Designing an antibody Fv against the Clostridia thiamine biosynthesis protein ThiS

Target sequence: MIINGTEMIFENGITITTLLTHLNLSSEKVVIEVNYEIIPKENYENHKLYKADIIEVVSFVGGG

Starting design: VH: DVQLVESGGGLVQPGGSLRLSCTVSGISVSGYLFTWVRQAPGKGLEYIGYITLLGITYYADSVKGRFTISKDTSKNTVYLQMNSLRAEDTAVYYCARASKEVRTPDLWGQGTLVTVSS VL: DIQMTQSPSTLSASVGDRVTITCQSSQNVFSETYLSWYQQKPGKAPKLLIYWASSLQSGVPSRFSGSGSGTEFTLTISSLQPDDFATYYCAGLFYGNLYTFGQGTKLEIK

This is the structural model for those sequences.
């Protein structure tokens, strides 16, 4: 899958929540786009990701 | 009925700047990925760059640092700001939308001509 | 540096002919199949024909087909019609969010 322009290899069917854990990112501090669609945070635990997905993750930091 | 209409093309001198607009109707610019593609007279198609739903931008090496893609959701418009223009930037400039189903540019505007000449 | 090379650059054919255009890239396209084919007529914007190597865009005649994966792709027109004389481009997505077009293939009436 492409994540922020970089190829990363994960198991097919990994959830957004599990992906964010692997990336060391808090779900409360990100916005995620999968295949040209913004995914609501309430769907992160159930939204499965696959090798053909194009993913953009934008994190925001309250303090730096 | 979805339409993309490019505007702002014209004659500009080398080293100059120009802003192109892609005015969108029938869909919201916030809901889709938008691409700029150019075509020099008698030549092939060249990707310039694109802007994602989250506002993240990617550019071809030939325009990095000189061109900027942005969007204004209140005007439902995508922009291409072109700085430090060169003769090789002379082209018809197209904007295009990519749907989430197809994930490649599947709807194109008519194009606007930019001529960079002394 | 990513190179996308189409063959042939110009093709002369008659109505009813089967024509084949190839696209070869110096690197694998994203997901092995993130390659599209476009048709362009003079003075017009490109029109999407094929996406993901082999998927036919809605409204495109079934005489158009695409195949291939990785670095080598083919557009086939099974029985050429008068409306098909145009220039054809492949376009691929690569890692690093690099889109690239092939140089084009002009299909002319013989």
């Amino acid at each position: 899958m492409i994540i922020n322009g970089t190829e990363m290899i994960f198991e097919n069917g990994i959830t957004i929540t599990t992906l964010l854990t692997h990336l060391n990112l808090s779900s409360e501090k990100v916005v995620i786009e999968v295949n040209y669609e913004i995914i609501p945070k309430e769907n992160y635990e159930n939204h499965k990701l696959y090798k053909a997905d194009i993913i953009e993750v934008v994190s925001f930091v309250g303090g730096g | 009925d979805v339409q993309l209409v490019e505007s702002g093309g014209g004659l500009v001198q080398p080293g100059g700047s120009l802003r192109l607009s892609c005015t969108v109707s029938g869909i919201s610019v916030s809901g889709y990925l938008f691409t700029w593609v150019r075509q020099a007279p008698g030549k092939g198609l060249e990707y310039i760059g694109y802007i994602t739903l989250l506002g993240i931008t990617y550019y071809a090496d030939s325009v990095k640092g000189r061109f900027t893609i942005s969007k204004d959701t209140s005007k439902n418009t995508v922009y291409l700001q072109m700085n430090s223009l060169r003769a090789e930037d002379t082209a018809v400039y197209y904007c295009a939308r990519a749907s989430k189903e197809v994930r490649t540019p599947d709807l194109w505007g008519q194009g606007t001509l930019v001529t960079v000449s002394s | 540096d990513i190179q996308m090379t189409q063959s042939p650059s110009t093709l002369s054919a008659s109505v009813g002919d089967r024509v084949t255009i190839t696209c070869q890239s110096s690197q694998n396209v994203f997901s092995e199949t993130y390659l599209s084919w476009y048709q362009q007529k003079p003075g017009k914007a490109p029109k999407l024909l094929i996406y993901w190597a082999s998927s036919l865009q809605s409204g495109v005649p079934s005489r158009f087909s695409g195949s291939g994966s990785g670095t080598e792709f083919t557009l086939t027109i099974s029985s050429l019609q008068p409306d098909d004389f145009a220039t054809y481009y492949c376009a691929g997505l690569f890692y690093g969010n690099l889109y690239t077009f092939g140089q084009g293939t002009k299909l002319e009436i013989k």

The site includes target strand residues I2, E33, I54, E56 and V58, the N35 to I38 loop, and loop residues G5 and A52. At the start, the heavy chain lies mainly against target E33 to I38 and E56, and the light chain against I2, E7, A52 and I54. Both reach target Y36.

All structures and effects on binding here come from prediction, and none from experiment. Binder residues are called heavy or light and are numbered sequentially along each chain. Each design is compared with the reference, the best so far, which is initially the starting design.

1. Problem: What do heavy T52R, heavy K100W and light Y99V do together? Heavy T52 hydrogen-bonds to target E33 and lies against E56, heavy K100 forms a salt bridge with target E37, and light Y99 hydrogen-bonds to target Y36. Solution: The design scores far below the reference, and no reliable complex is predicted. Crowding at heavy 52 or loss of the polar partners could be responsible.

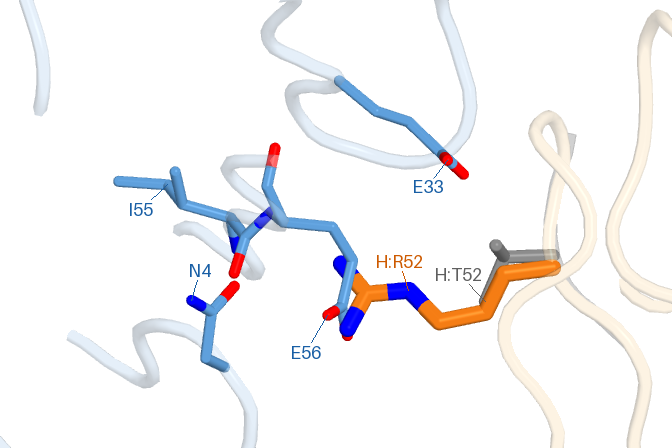
Heavy T52R laid onto the reference pose near target E33 and E56, with the old side chain gray, the new one orange and target residues blue. Here and below, any dashes link polar atoms that lie close in one sampled model; the text goes by what most predictions agree on, which may be fewer bonds.

2. Problem: How does a design with heavy L33I, heavy L53N and light F30Y fare? Heavy L33 touches target Y36. Heavy L53 contacts target E33 and Y36 to I38, and light F30 covers target M1, I2, A52 and I54. Solution: The calculation disfavors it, and its pose is uncertain. Adding polarity at these nonpolar contacts may be costly, but the mutations cannot be separated.

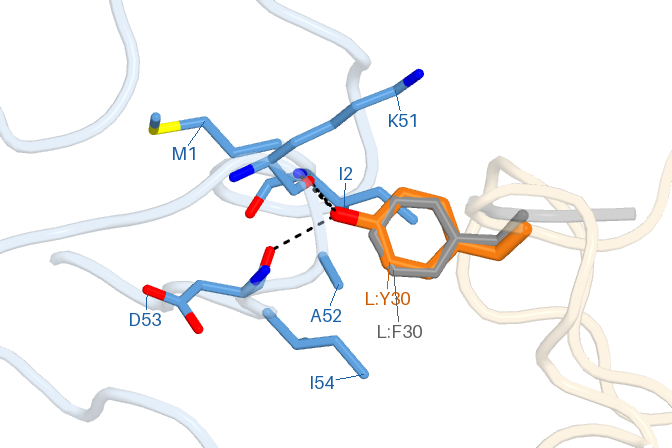
Light F30Y with target M1, I2, A52 and I54.

3. Problem: What follows from heavy T52H with light Y95L? Heavy T52 bonds to target E33, while light Y95 rests on target I2 and hydrogen-bonds to E7. Solution: The pair is computed to be unfavorable, with no dependable pose. Histidine, like arginine, may be too large for heavy 52, though neither is tested alone.

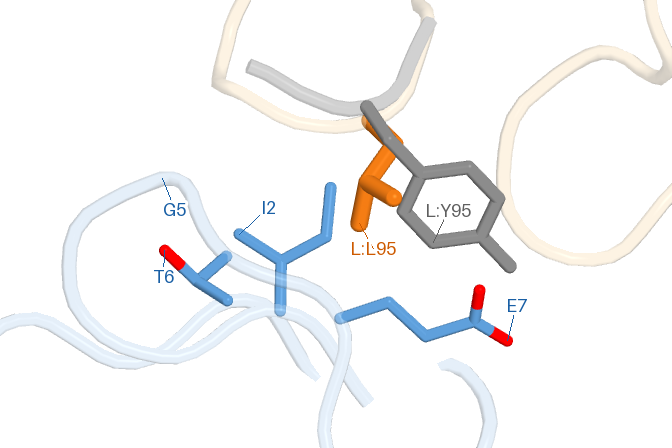
Light Y95L laid onto the reference pose, with target I2, G5 and E7.

4. Problem: What is the effect of heavy L33V with light Y95H? The leucine touches target Y36, and the tyrosine meets target I2 and E7. Solution: This design is strongly favored and becomes the reference. Heavy V33 still touches target Y36, while light H95 has no steady contact. Elsewhere, heavy Y58 reaches target N4, light Y34 bonds to the target A52 backbone, and light N97 bonds to target E56. Smaller side chains may let the surrounding loops settle more closely.

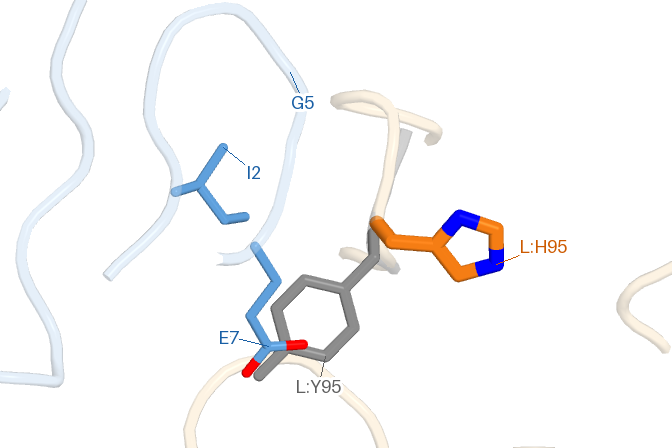
Light Y95H with target I2, G5 and E7.

5. Problem: What happens with heavy Y58V and light N97F? Both original residues hydrogen-bond to target E56, and heavy Y58 also lies along target N4 and G5, bonding to the G5 backbone. Solution: The result falls far below the reference. Neither replacement keeps a steady contact, and heavy T52 leaves target E56 too. The target carboxylate probably needs hydrogen-bond donors, which these side chains lack.

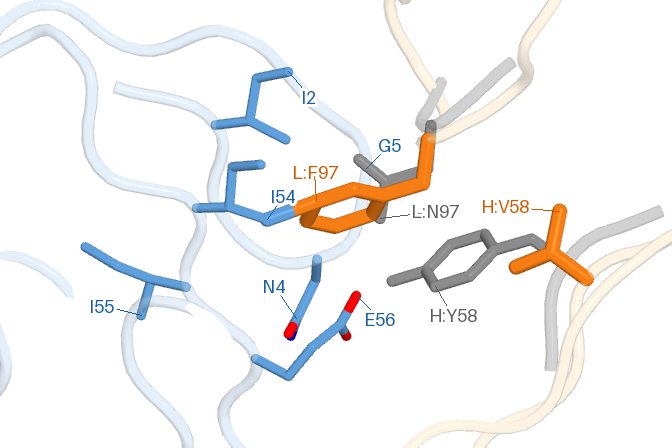
Light N97F and heavy Y58V with target N4, G5 and E56.

6. Problem: How do heavy A98V, light F30Q and light G96N compare with the reference? Heavy A98 touches target Y36, light F30 spans the patch around target I2 and I54, and light G96 bonds backbone to backbone with target G5. Solution: They are computed to be highly unfavorable. Heavy V98 keeps its contact, but light Q30 retains only target I2, and light N96 just grazes target G5. Reduced nonpolar coverage and the broken backbone bond are both plausible causes.

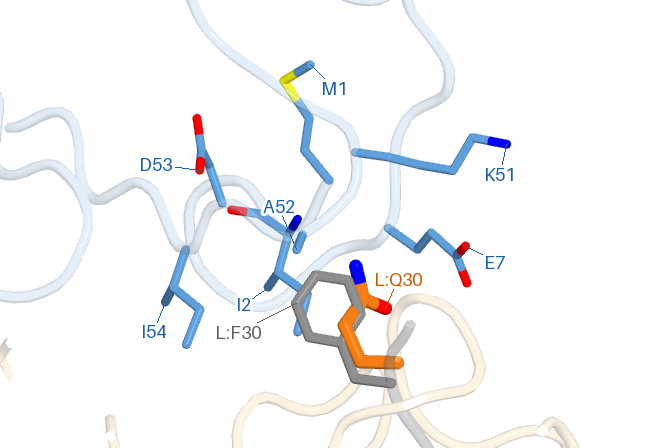
Light F30Q with target M1, I2, A52 and I54.

7. Problem: What does heavy T52S do alone? The threonine hydrogen-bonds to target E33 and presses against E56. Solution: It scores above the reference and is carried forward. Serine keeps the bond to target E33 and gives up the E56 contact, while light Y99 loses its bond to target Y36. The hydroxyl appears to be the useful part, and removing the methyl may ease a tight fit between the glutamates.

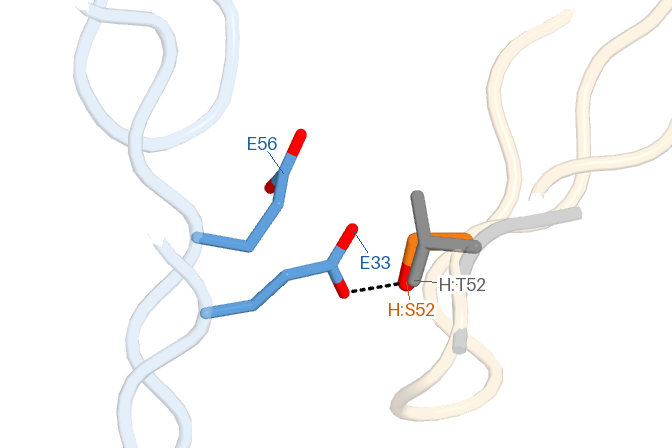
Heavy T52S with target E33 and E56.

8. Problem: What comes of light F30L, S31I and G96S? Light F30 covers the target I2 patch, light S31 touches target A52, and light G96 pairs with the target G5 backbone. Solution: The combination is disfavored by the calculation. Light I31 still meets target A52, but light L30 reaches only target I2 and E7, and light S96 loses the backbone bond. Leucine may cover too little surface, and the close approach to target G5 may require glycine.

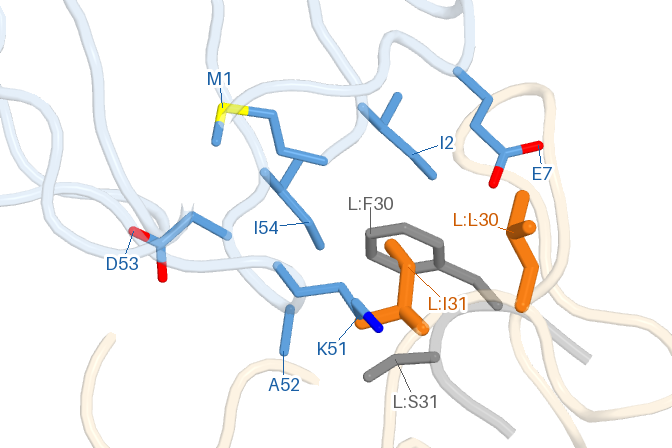
Light F30L and S31I with target I2, E7, A52 and I54.

9. Problem: Where do heavy Y50L and light S31T leave the design? Heavy Y50 only brushes target Y36 and E56, and light S31 sits against target A52. Solution: It scores below the reference. Heavy L50 still brushes target Y36 and light T31 keeps target A52. However, light F30 loses target D53, and light Y34 loses its bond to the target A52 backbone, suggesting a small shift of that light-chain loop.

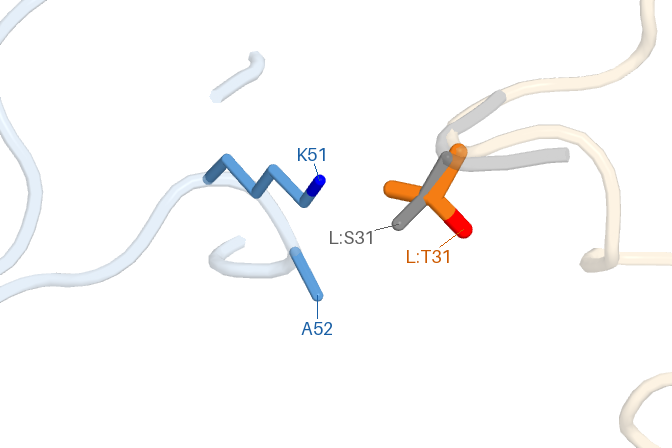
Light S31T with target K51 and A52.

10. Problem: What is the result of light F94Y? The phenylalanine makes only glancing contact with target I2. Solution: The calculation is essentially indifferent, so the reference stays. Tyrosine is just as peripheral, and its hydroxyl apparently finds no target partner.

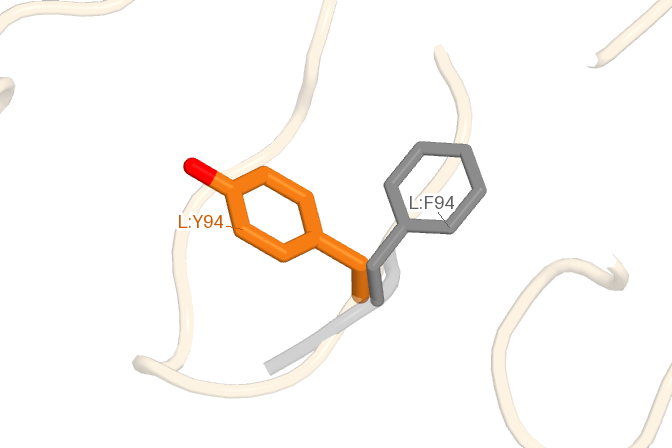
Light F94Y, with no target residue close enough to be drawn.

11. Problem: How does heavy L53R fare? The leucine lies against target E33, Y36, E37 and I38, and its backbone bonds to E33. Solution: It is computed to be very unfavorable. Arginine keeps the backbone bond and adds a bond to the target Y36 backbone, but it loses target E37, and heavy S52 no longer bonds to target E33. Despite the nearby acids, this spot seems to suit a compact nonpolar side chain, consistent with the asparagine in design 2.

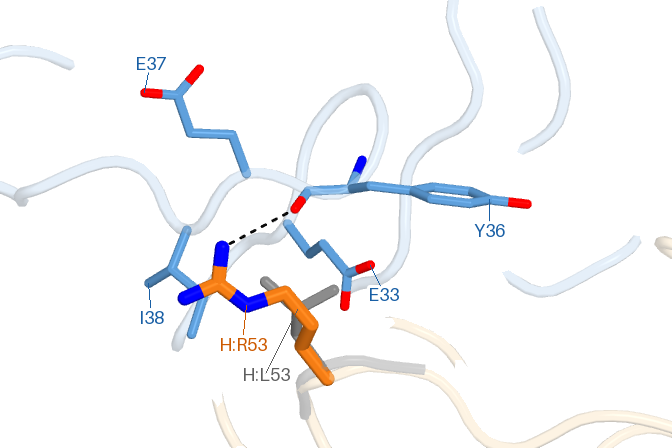
Heavy L53R with target E33, Y36, E37 and I38.

12. Problem: What do heavy I56V, light Y34A and light L93R do together? Heavy I56 touches target E56 and V58. Light Y34 contacts target A52 and I54 and bonds to the A52 backbone, while light L93 touches target I2. Solution: The calculation favors the set, which becomes the reference. Heavy V56 keeps only target E56, and light A34 has no steady contact. Light R93 bonds to target Y36 and lies on I54, light W52 reaches target A52, and heavy R103 bonds to that residue's backbone. Removing the tyrosine may make room for these neighbors, though no mutation can be credited alone.

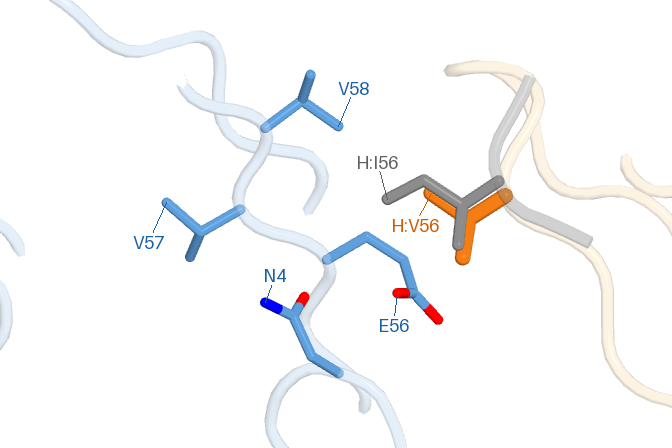
Heavy I56V with target E56 and V58.

13. Problem: What is the effect of heavy V102I with light R93F? Heavy V102 has no lasting target contact, while light R93 bonds to target Y36 and rests on I54. Solution: The design scores about level with the reference, which is retained. Heavy I102 also stays clear of the target, and light F93 keeps target I54 without the hydrogen bond. Covering I54 may therefore matter more than charge at light 93.

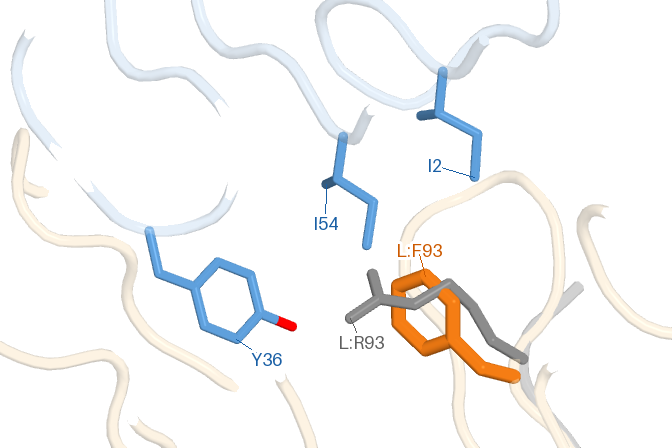
Light R93F with target I2, Y36 and I54.

14. Problem: What happens with light F30R alone? The ring contacts target M1, I2, E7, A52 and I54. Solution: The mutation is strongly disfavored. Arginine gains a salt bridge with target E7 and a bond to the K51 backbone, but leaves M1 and I54. Heavy R103 also loses its bonds to target N35 and A52. The new polar contacts seem a poor exchange for a ring on this largely nonpolar patch.

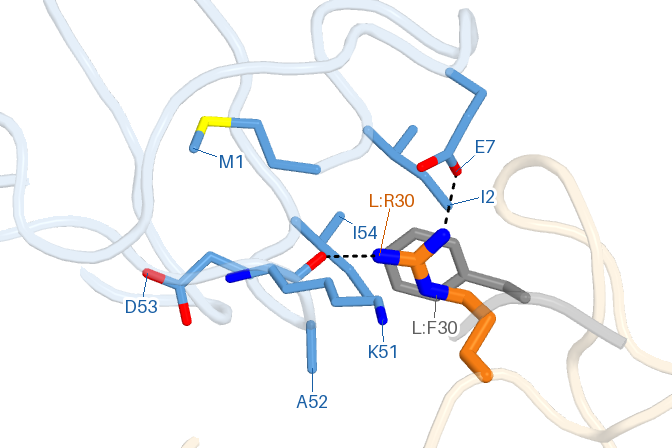
Light F30R with target M1, E7, K51 and I54.

15. Problem: How do heavy R103Q and light N97Q fare? Heavy R103 lies on target N35 and Y36, bonding to N35 and the A52 backbone. Light N97 bonds to target E56. Solution: The pair scores far below the reference. Light Q97 preserves its bond, whereas heavy Q103 contacts only target Y36, and light W52 loses target A52. This points to arginine's reach and multiple donors as the likelier loss, although neither mutation is isolated.

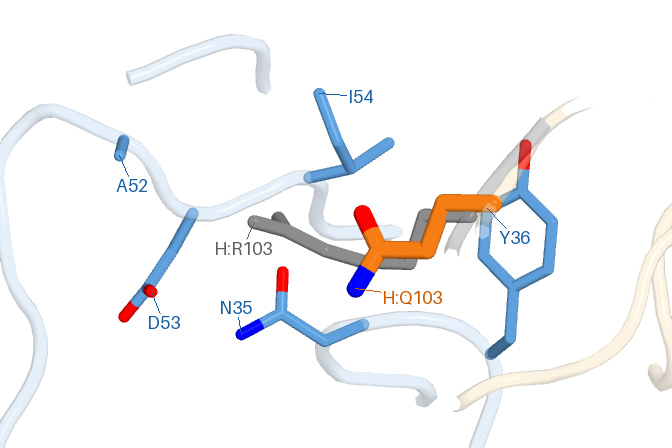
Heavy R103Q with target N35, Y36 and A52.

16. Problem: What does light F30Y do by itself? The phenylalanine spans target M1, I2, E7, A52 and I54. Solution: It is computed to be unfavorable. Tyrosine keeps most of that coverage and bonds to the backbone of target I2, K51 and D53, yet heavy R103 and light W52 both lose target A52. Accommodating the hydroxyl may cost water contacts and displace neighboring residues.

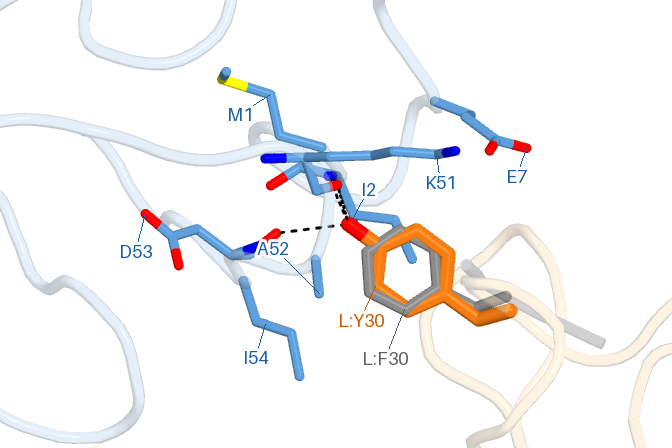
Light F30Y with target I2, K51, A52 and D53.

17. Problem: What follows from heavy V33K, S99F and T104V? Heavy V33 rests on target Y36, heavy S99 skims it, and heavy T104 makes no steady contact. Solution: The calculation heavily disfavors this design and gives no trustworthy pose. Extra bulk or charge beside target Y36 is a possible cause, but there are no contacts to confirm it.

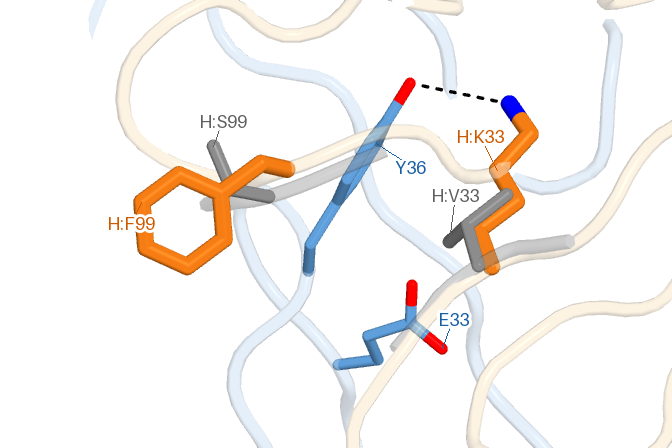
Heavy V33K and S99F with target E33 and Y36.

18. Problem: What is the result of heavy K100L? The lysine lies along target Y36 and E37 and forms a salt bridge with E37. Solution: The design drops far below the reference, and its placement on the target becomes uncertain. Leucine cannot pair with the glutamate, so the charge probably helps anchor the complex. The tryptophan in design 1 removes the same charge.

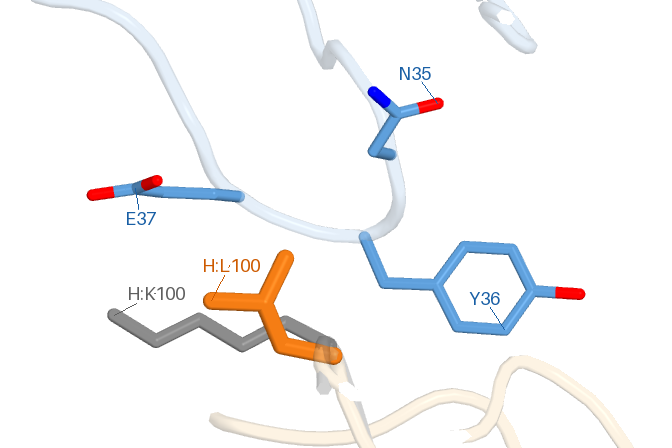
Heavy K100L with target N35, Y36 and E37.

The best overall is design 12, which carries heavy L33V, T52S and I56V and light Y34A, L93R and Y95H. It scores far above the starting design, and its interface is predicted with confidence.

Final design: VH: DVQLVESGGGLVQPGGSLRLSCTVSGISVSGYVFTWVRQAPGKGLEYIGYISLLGVTYYADSVKGRFTISKDTSKNTVYLQMNSLRAEDTAVYYCARASKEVRTPDLWGQGTLVTVSS VL: DIQMTQSPSTLSASVGDRVTITCQSSQNVFSETALSWYQQKPGKAPKLLIYWASSLQSGVPSRFSGSGSGTEFTLTISSLQPDDFATYYCAGRFHGNLYTFGQGTKLEIK

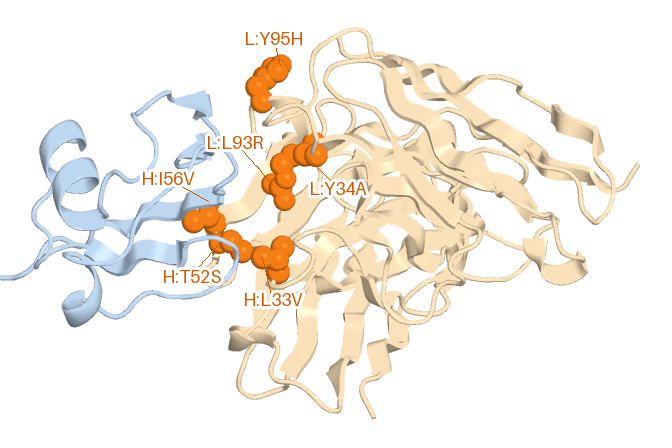
The whole final complex, with the target pale blue, the binder pale orange and side chains that differ from the start as orange spheres.

Against this target, the predictions favor nonpolar cover surrounded by well-placed polar partners. The clearest preferences, from single mutations, are phenylalanine at light 30 over target M1, I2 and I54, leucine at heavy 53 beside target Y36 and I38, serine at heavy 52 for target E33, and lysine at heavy 100 for target E37. Heavy L54 also lies across target V31, I38 and V58, but is never varied.

Combined mutations suggest keeping donors at heavy 58 and light 97 for target E56, arginine at heavy 103 for target N35 and A52, and glycine at light 96 against target G5. They also point to small side chains at heavy 33 and 98 beside target Y36, and a large one at light 93 over target I54.

The predictions argue against removing the charge at heavy 100, adding bulk at heavy 52, or putting polar groups at light 30 or heavy 53, even when those groups make new hydrogen bonds or a salt bridge.